# Reading the Groove of a Phage Tail Tape Measure Protein

Let's start with an aspartate. It sits on a helix beside a mostly greasy groove, and a binder has to satisfy that negative charge while also covering the grease. The target is the Phage Tail Tape Measure protein from Enterobacteriaceae, possibly just one domain of it; proteins of this family help set the length of a phage's tail. Nothing here was ever made or assayed: the structures and the binding outcomes alike are computed.

Target sequence: MSGTQAILGLDKGDDKLAAIRQQARDIGATTAFSPGDVARTQTTLARSGYNADDVLAATGSTVNLSLAADVDIAEAADIITNMQSAFNLPTTEIERVADVMTKGFTSSNTGLVDLGEAMKYVAPIAEAAGASIEDTTAMLGILADNGIKGSMAGTGASAIFNRLQAPMGKAVEAI

Starting binder, a three-helix miniprotein: MKLSKKAAKLIKIFLANLLPNYTLSEKDIKRVANRFFKYIQKKEGLSKEDVDELIKKLLDEIIELRKKQ

Backbone model:
Amino acid sequence: MSGTQAILGLDKGDDKLAAIRQQARDIGATTAFSPGDVARTQTTLARSGYNADDVLAATGSTVNLSLAADVDIAEAADIITNMQSAFNLPTTEIERVADVMTKGFTSSNTGLVDLGEAMKYVAPIAEAAGASIEDTTAMLGILADNGIKGSMAGTGASAIFNRLQAPMGKAVEAI
Amino acid sequence: MKLSKKAAKLIKIFLANLLPNYTLSEKDIKRVANRFFKYIQKKEGLSKEDVDELIKKLLDEIIELRKKQ
């Protein structure tokens, strides 16, 4: 708690600090995580640039993802924040990020950690190309089910794509 | 066929991830391509015939690449 207080610059009597402390106690009372584990995760989120309101929102999403994937809460927090940052999503979208990651690992044979690792290679290029986090995650799950790691190493992708669609576009005029 | 700019870019990303996997069997490539292009089909409204043709042409491209080493 003192770490979160210091990082966010909150006074001892601040209502937001009280809410953050109460959240850690509430989650600790209703899950297998200790209040201390939750508090350390809240500090990690604050270090990632989340303000007090965003810490409160992101902690809930992080706990839910950690429970769904059966991974350490701190690791779930790192994955969520890295994905939020890589797709240039505002911190207010953290629940969407958690939902996408949950769908990705439950819809495929990949685990949350492996999905997060693949995203390190693919997400910057996908974001620059305007691909959504939803579509990118779905694609990676399909690849992972067949043992294909994200790499972005394939040269000639554009040339092959152009050949794939050239006569096909003319053949599909009847749409 | 008519693909949105977003779908075209996603297909290029897919290819950039698929192409380095020289050890995958043609059967495995067909399986992953089928699942991916069916995902694209839902988003783009492609016909089954369009999906089947994309898969066939992709396999032909992979076969030709493997002949060149």

The aspartate is Asp135. In the starting model, the binder's Tyr39 hydrogen-bonded to it and the binder's Lys43 formed a salt bridge with it. Nearby, target residues Met139, Leu143, Ile160 and Phe161 offered apolar surface. Each round below changed the best design so far, which I'll call the reference.

## The Asp145 and Asn146 edge

Round one was N21Q/R35Q. Asn21, in the loop after the binder's first helix, packed against target Ile148. Arg35, on the second helix, lay on Ile142 and made a salt bridge with Asp145.

In the N21Q/R35Q variant, recognition of the target was predicted to be improved over the starting design, so it became the reference. Gln21 stayed on Ile148, while Gln35 gave up the salt bridge and hydrogen-bonded to Asn146 instead. An amide can pair well with another amide, but these contacts don't really explain why losing a charge pair should help.

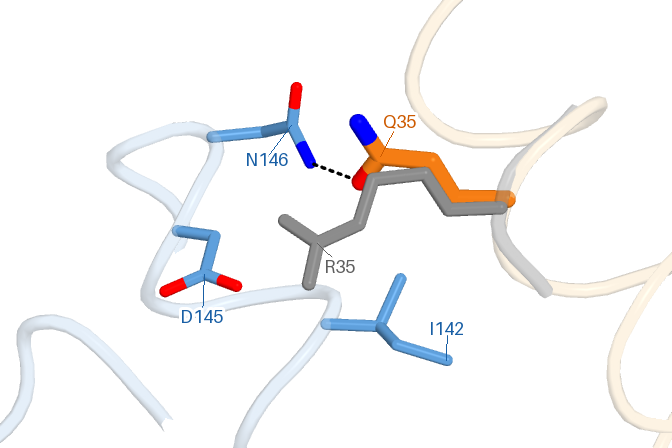
Close-up of R35Q near target residues Ile142, Asp145 and Asn146, with the old side chain in gray, the new one in orange and the target in blue. Here and below, any dashes link polar atoms that lie close in one sampled model; the text counts only contacts that most of the models share.

## The face of the first helix

Round two combined K9R/I13V/F36L. On the first helix, Lys9 packed on target Ala129, and Ile13 on Ile125, Ala126, Met139 and Met152. Phe36, on the second helix, covered Met139 and Ile142.

K9R/I13V/F36L in the binder, when compared with the reference, produced much looser predicted binding, and the reference stayed put. Arg9 hydrogen-bonded through its side chain to the backbone of Ala129, but Val13 kept only Ala126, and Leu36 only Met139. The likeliest loss is the aromatic bulk of Phe36, though the swaps weren't separated.

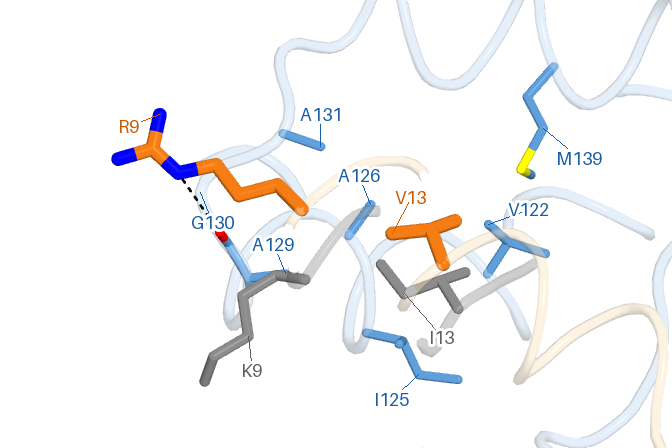
Close-up of I13V and K9R near target residues including Ala126, Ala129 and Met139.

Round three was I13V/N17V/E61Q. Ile13 had the same neighbors as before. Asn17 touched target Leu143, Gly150 and Ser151, with a side-chain hydrogen bond to the backbone of Ser151. Glu61, on the third helix, packed on Ile160 and paired with Arg163.

So here's the deal with the I13V/N17V/E61Q variant: it was predicted to bind the target better, and it became the new reference. The pose shifted. Val13 kept Ile125, Ala126 and Met139; Val17 settled on Val122, Leu143 and Ala153; Gln61 moved onto Ala171 and Ile175. An apolar Val17 plausibly suits its apolar neighbors, but the credit is shared among three swaps and a moved pose.

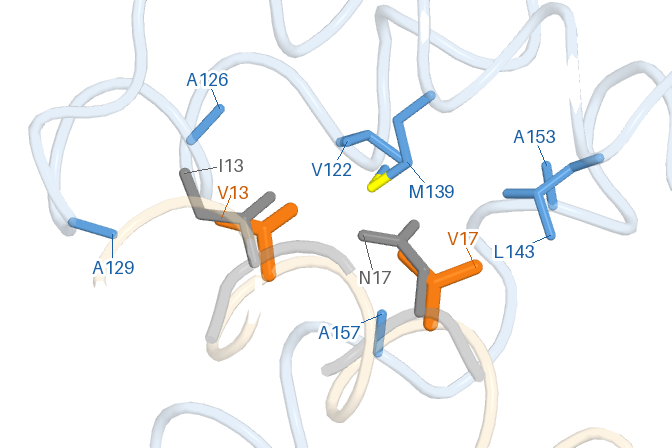
Close-up of N17V and I13V near target residues including Val122, Met139, Leu143 and Ala153.

Round four was L10A/K12E/P20A. Leu10 packed on target Asp135 and Met139. Lys12 lay across Phe161, Met168 and Val172 and hydrogen-bonded to Gln165. Pro20, in the loop, touched Gly156 and Ile160.

The binder bearing L10A/K12E/P20A was predicted to stick to the target far worse than the reference, which was kept. Ala10 held only Asp135, Glu12 only Met168, and Ala20 only Gly156. Contact shrank at all three places, probably from lost side-chain reach, and no single swap can be blamed.

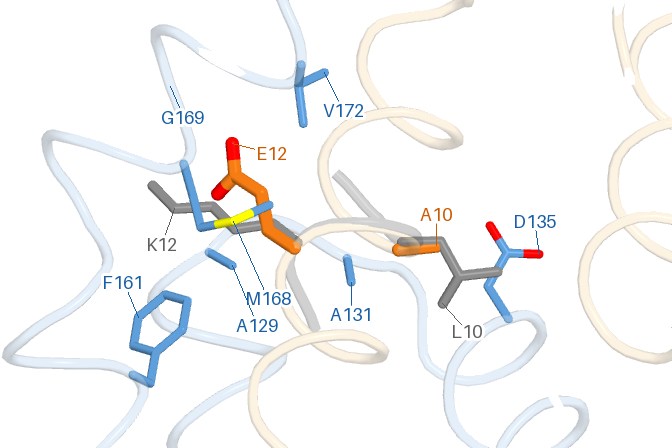
Close-up of K12E and L10A near target residues including Asp135, Phe161, Met168 and Val172.

Round five was K9N/L19F. Lys9 rested on target Ala129 and Gly130, and Leu19, near the end of the first helix, on Ile160.

The binder with K9N/L19F underperformed the reference in the prediction, by a clear but not extreme margin, and was dropped. Asn9 kept both neighbors and added a side-chain hydrogen bond to the backbone of Ala129; Phe19 touched Ile160 and Leu164. Locally that looks fine. But the pose shifted and Lys12 lost Met168 and Val172, perhaps because the larger Phe19 needed room.

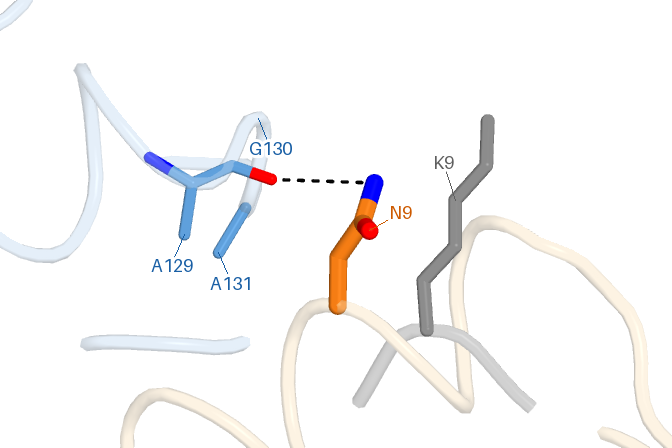
Close-up of K9N near target residues Ala129, Gly130 and Ala131.

## Three helices around the groove

Round six was A8V/Q35M/Q61K. Ala8 only grazed target Val172, Gln35 hydrogen-bonded to Asn146, and Gln61 packed on Ala171 and Ile175.

When A8V/Q35M/Q61K went into the binder, predicted affinity for the target fell sharply, and the reference stood. The model gave no trustworthy placement, so there are no new contacts to read. One possible reason is that Met35 can't replace the side-chain hydrogen bond to Asn146.

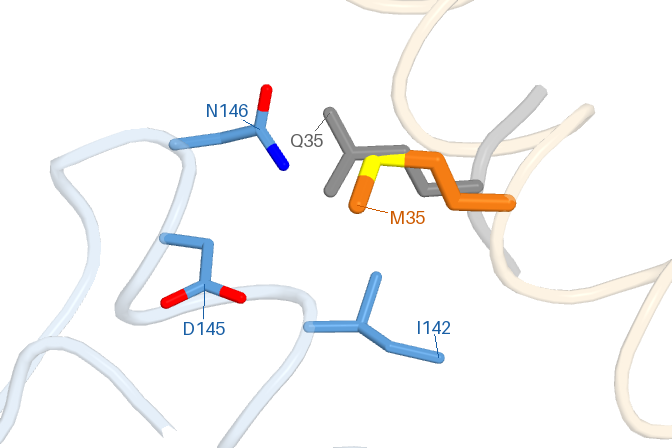
Close-up of Q35M near target residues Ile142, Asp145 and Asn146.

Round seven was K12Y/V13R. Lys12 had its apolar neighbors and its hydrogen bond to target Gln165; Val13 sat on Ile125, Ala126 and Met139.

In the K12Y/V13R variant, recognition of the target was predicted to be far poorer than in the reference, which carried on. Again the model settled on no reliable pose. Arg13 would bring a long, charged side chain to an apolar patch, a likely problem, although K12Y came along with it.

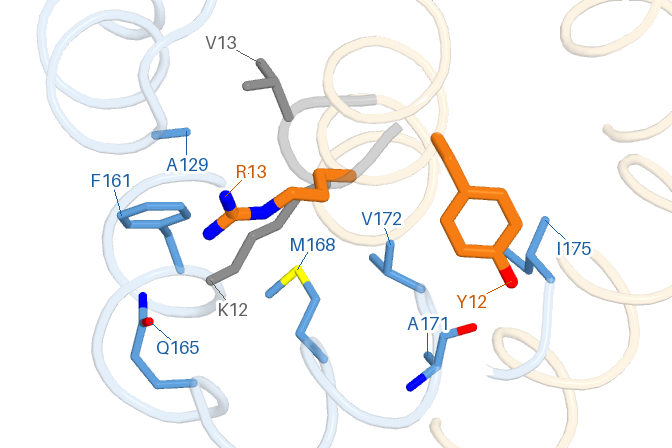
Close-up of V13R and K12Y near target residues including Phe161, Gln165, Met168 and Val172.

Round eight, Q21N/Q61E, restored two residues from the starting design. Gln21's side chain hydrogen-bonded to the backbone of target Met152, and Gln61 packed on Ala171 and Ile175.

Q21N/Q61E in the binder, when compared with the reference, produced much looser predicted binding, so the reference remained. Asn21 still touched Met152 but without the hydrogen bond, and Glu61 kept Ala171 but not Ile175. The shorter Asn21 may simply reach less well; Q61E could equally have contributed.

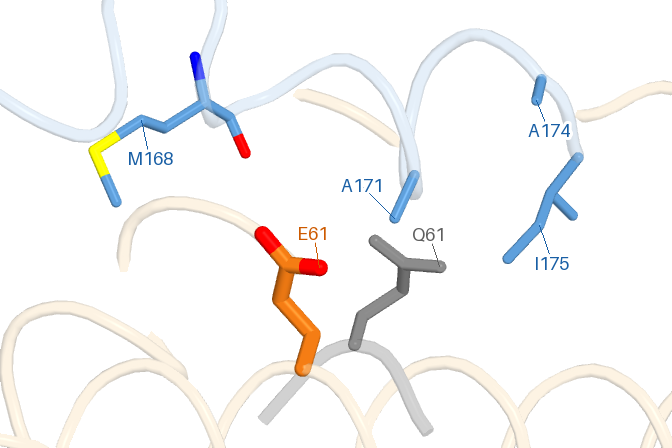
Close-up of Q61E near target residues Met168, Ala171, Ala174 and Ile175.

Round nine was K6Y/P20L/Q35V. Lys6, early in the first helix, formed a salt bridge with target Asp135. Pro20 packed on Gly156 and Ile160, and Gln35 hydrogen-bonded to Asn146.

So here's the deal with the K6Y/P20L/Q35V variant: it was predicted to bind the target far worse, and it went no further. No dependable pose came out. Tyr6 has no positive charge for Asp135 and Val35 no polar group for Asn146, so losing polar partners is a fair guess.

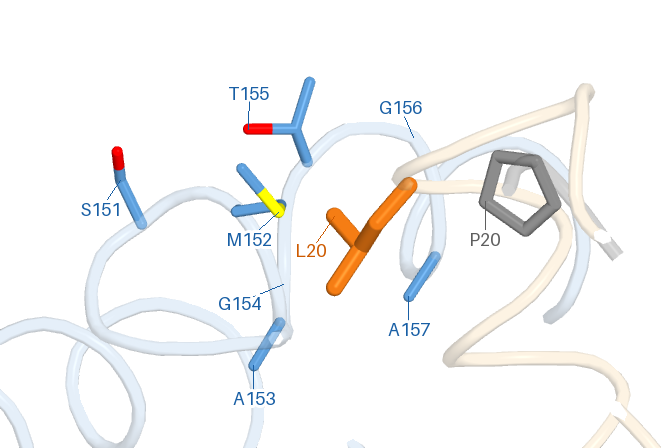
Close-up of P20L near target residues including Met152, Ala153, Gly154 and Gly156.

## The Asp135 and Met139 corner

Round ten was L10R/L19W. Leu10 packed on target Asp135 and Met139, and Leu19 on Ile160.

The binder bearing L10R/L19W was predicted to stick to the target far worse than the reference, which held its place. Arg10 did form a salt bridge with Asp135, but it lost Met139, while Trp19 traded Ile160 for Leu164. Perhaps the new charge pair didn't repay the lost apolar packing; L19W clouds the reading.

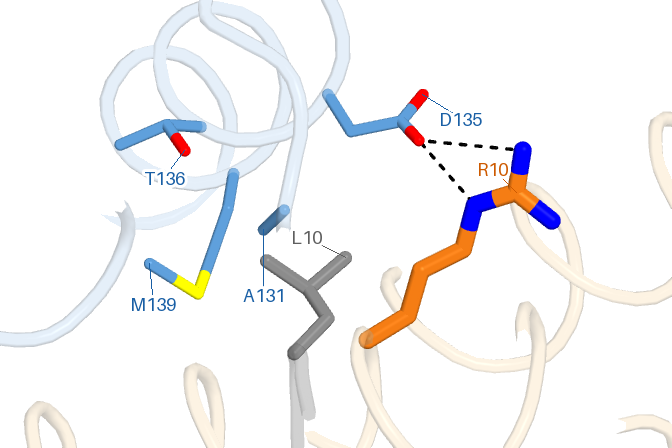
Close-up of L10R near target residues Ala131, Asp135, Thr136 and Met139.

Round eleven was A16W/V17E/K57F. Ala16 packed on target Phe161 and Met168; Val17 on Val122, Leu143 and Ala153; Lys57, on the third helix, on Ile175.

The binder with A16W/V17E/K57F underperformed the reference by a wide predicted margin and was set aside. The pose shifted: Trp16 kept only Met168, Glu17 scarcely met Ile125, and Phe57 moved to Ala171. A negative charge at 17 is a poor match for apolar neighbors, which is one likely cause among three swaps.

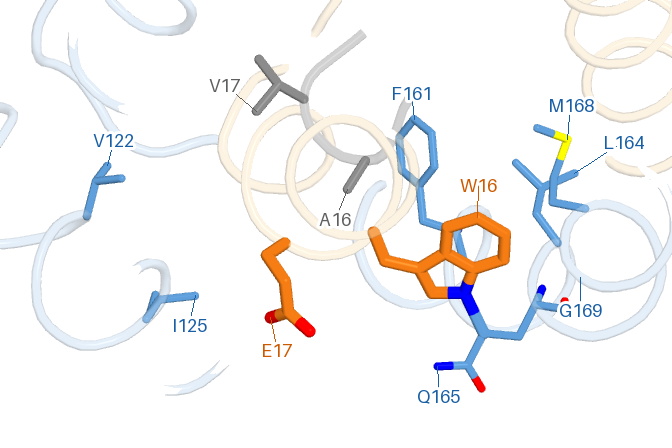
Close-up of A16W and V17E near target residues including Val122, Ile125, Phe161 and Met168.

Round twelve was L10A/F36L. Leu10 touched target Asp135 and Met139, and Phe36 also packed on Met139.

When L10A/F36L went into the binder, predicted affinity for the target fell steeply, and the reference was unchanged. The model offered no firm pose. Both swaps removed bulk facing Met139, so weaker cover there is a reasonable inference.

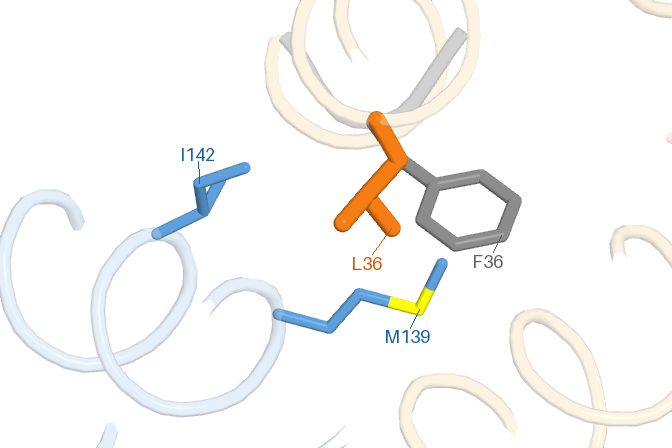
Close-up of F36L near target residues Met139 and Ile142.

## The tail end and the packed center

Round thirteen was K43R/K68M/Q69M. Lys43, on the second helix, was only loosely near target Asp135. Lys68 packed on Pro167, and Gln69, the last residue, brushed Ile160, Arg163 and Leu164.

In the K43R/K68M/Q69M variant, recognition of the target was predicted to be improved over the reference, and it took over that role. Arg43 formed a salt bridge with Asp135, Met68 stayed on Pro167, and Met69 packed on Ile160. Opposite charges meeting at Asp135 may have helped, but the two methionines share any credit.

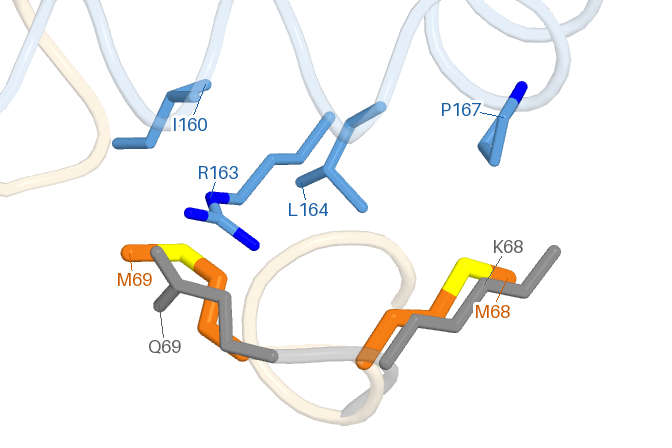
Close-up of K68M and Q69M near target residues Ile160, Arg163, Leu164 and Pro167.

Round fourteen was V13F/V17Y/Y39N. Val13 packed on target Ala126 and Met139, and Val17 on Val122, Leu143 and Ala153. Tyr39 hydrogen-bonded to Asp135 and packed on Ala138 and Ile142.

V13F/V17Y/Y39N in the binder, when compared with the reference, produced much looser predicted binding, and the reference stayed. Phe13 and Tyr17 each touched more of the target, and Tyr17's side chain even hydrogen-bonded to the backbone of Ala153. Asn39, though, made no lasting contact. Losing the Tyr39 anchor is a likely reason, though not an isolated one.

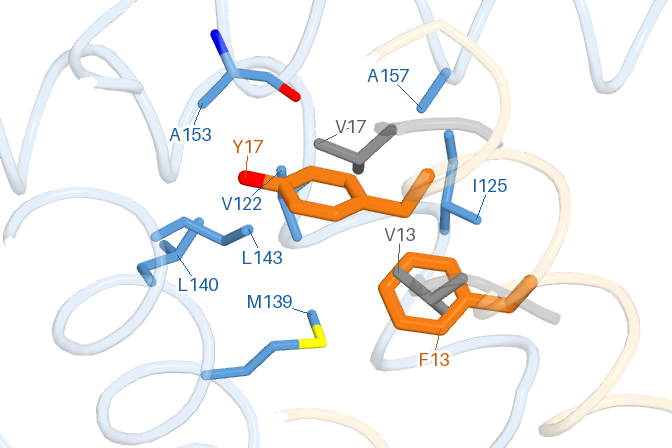
Close-up of V17Y and V13F near target residues including Val122, Ile125, Met139 and Leu143.

Round fifteen was V13I/L15A/Q61E. Val13 sat on target Ala126 and Met139, Leu15 lightly touched Met168, Ala171, Val172 and Ile175, and Gln61 packed on Ala171 and Ile175.

So here's the deal with the V13I/L15A/Q61E variant: it was predicted to bind the target far worse, and the reference survived. Ile13 added Phe161, but Ala15 only grazed Leu164 and Glu61 only grazed Met168. Lost apolar contact from the shorter Ala15 may be part of it.

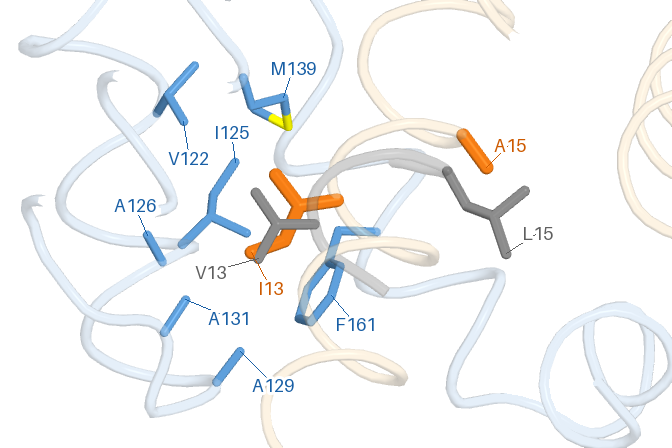
Close-up of V13I and L15A near target residues including Ile125, Ala126, Met139 and Phe161.

Round sixteen was K12E/V13M/F36G. Lys12 packed on target Phe161, Met168 and Val172 and hydrogen-bonded to Gln165; Val13 lay on Ala126 and Met139, and Phe36 on Met139.

The binder bearing K12E/V13M/F36G was predicted to stick to the target far worse than the reference, which stayed in place. Met13 added Ala131, but Glu12 made only faint contacts and Gly36 barely met Ile142. Glycine has no side chain with which to cover Met139, a probable part of the loss.

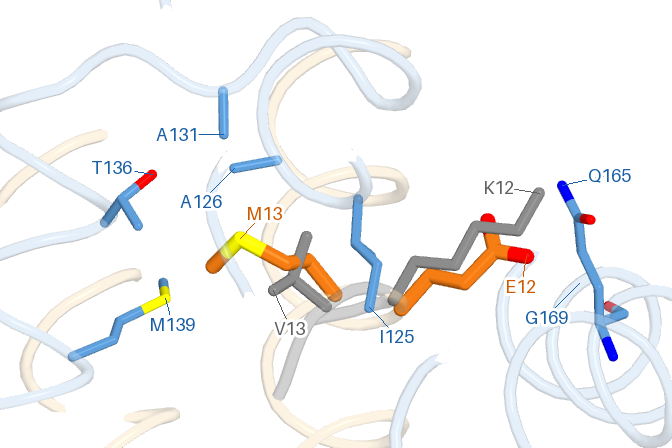
Close-up of V13M and K12E near target residues including Ala126, Ala131, Met139 and Gln165.

That left the round-thirteen design as the overall best, predicted to bind far better than the starting one.

Final binder sequence: MKLSKKAAKLIKVFLAVLLPQYTLSEKDIKRVANQFFKYIQKREGLSKEDVDELIKKLLDQIIELRKMM

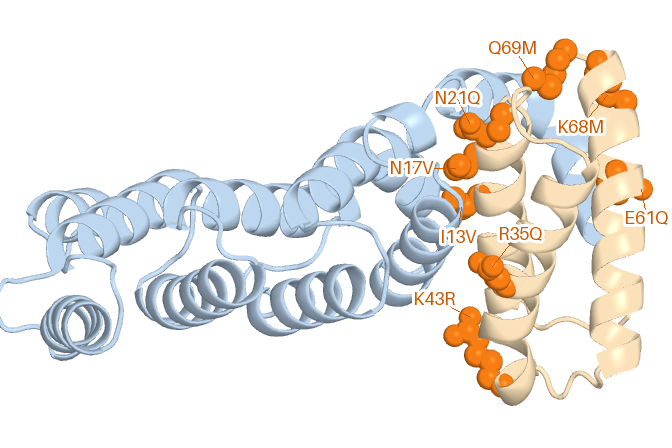
The whole final complex, with the target in pale blue, the binder in pale orange, and the side chains that differ from the start as orange spheres.

## What this target wants from a binder

The predictions favored an apolar center on the first helix: Leu10 and Val13 facing target Met139, and Val17 against Val122, Leu143 and Ala153. Phe36 covered Met139 from the second helix, and every smaller replacement sat in a losing combination. Bigger side chains at 13 and 17 gained contacts but never came with a better prediction, so extra contact alone is a poor guide.

Around that center, they favored matched polarity. Asp135 was best served by Tyr39 and a positive charge at 43, with Leu10 left apolar. Gln35 suited Asn146, and Gln21 suited the backbone near Met152. Lys12, with its long chain and hydrogen bond to Gln165, was in the best design; glutamate and tyrosine there appeared only in losers. Gln61 followed the same pattern against glutamate and lysine.

What to avoid, then, is charge at positions 13 and 17, trimming at 10 and 36, and loss of the polar partners at 35 and 39. Hold all of this with some doubt: the swaps always came in groups, so these are patterns across combinations, not proof about any single residue.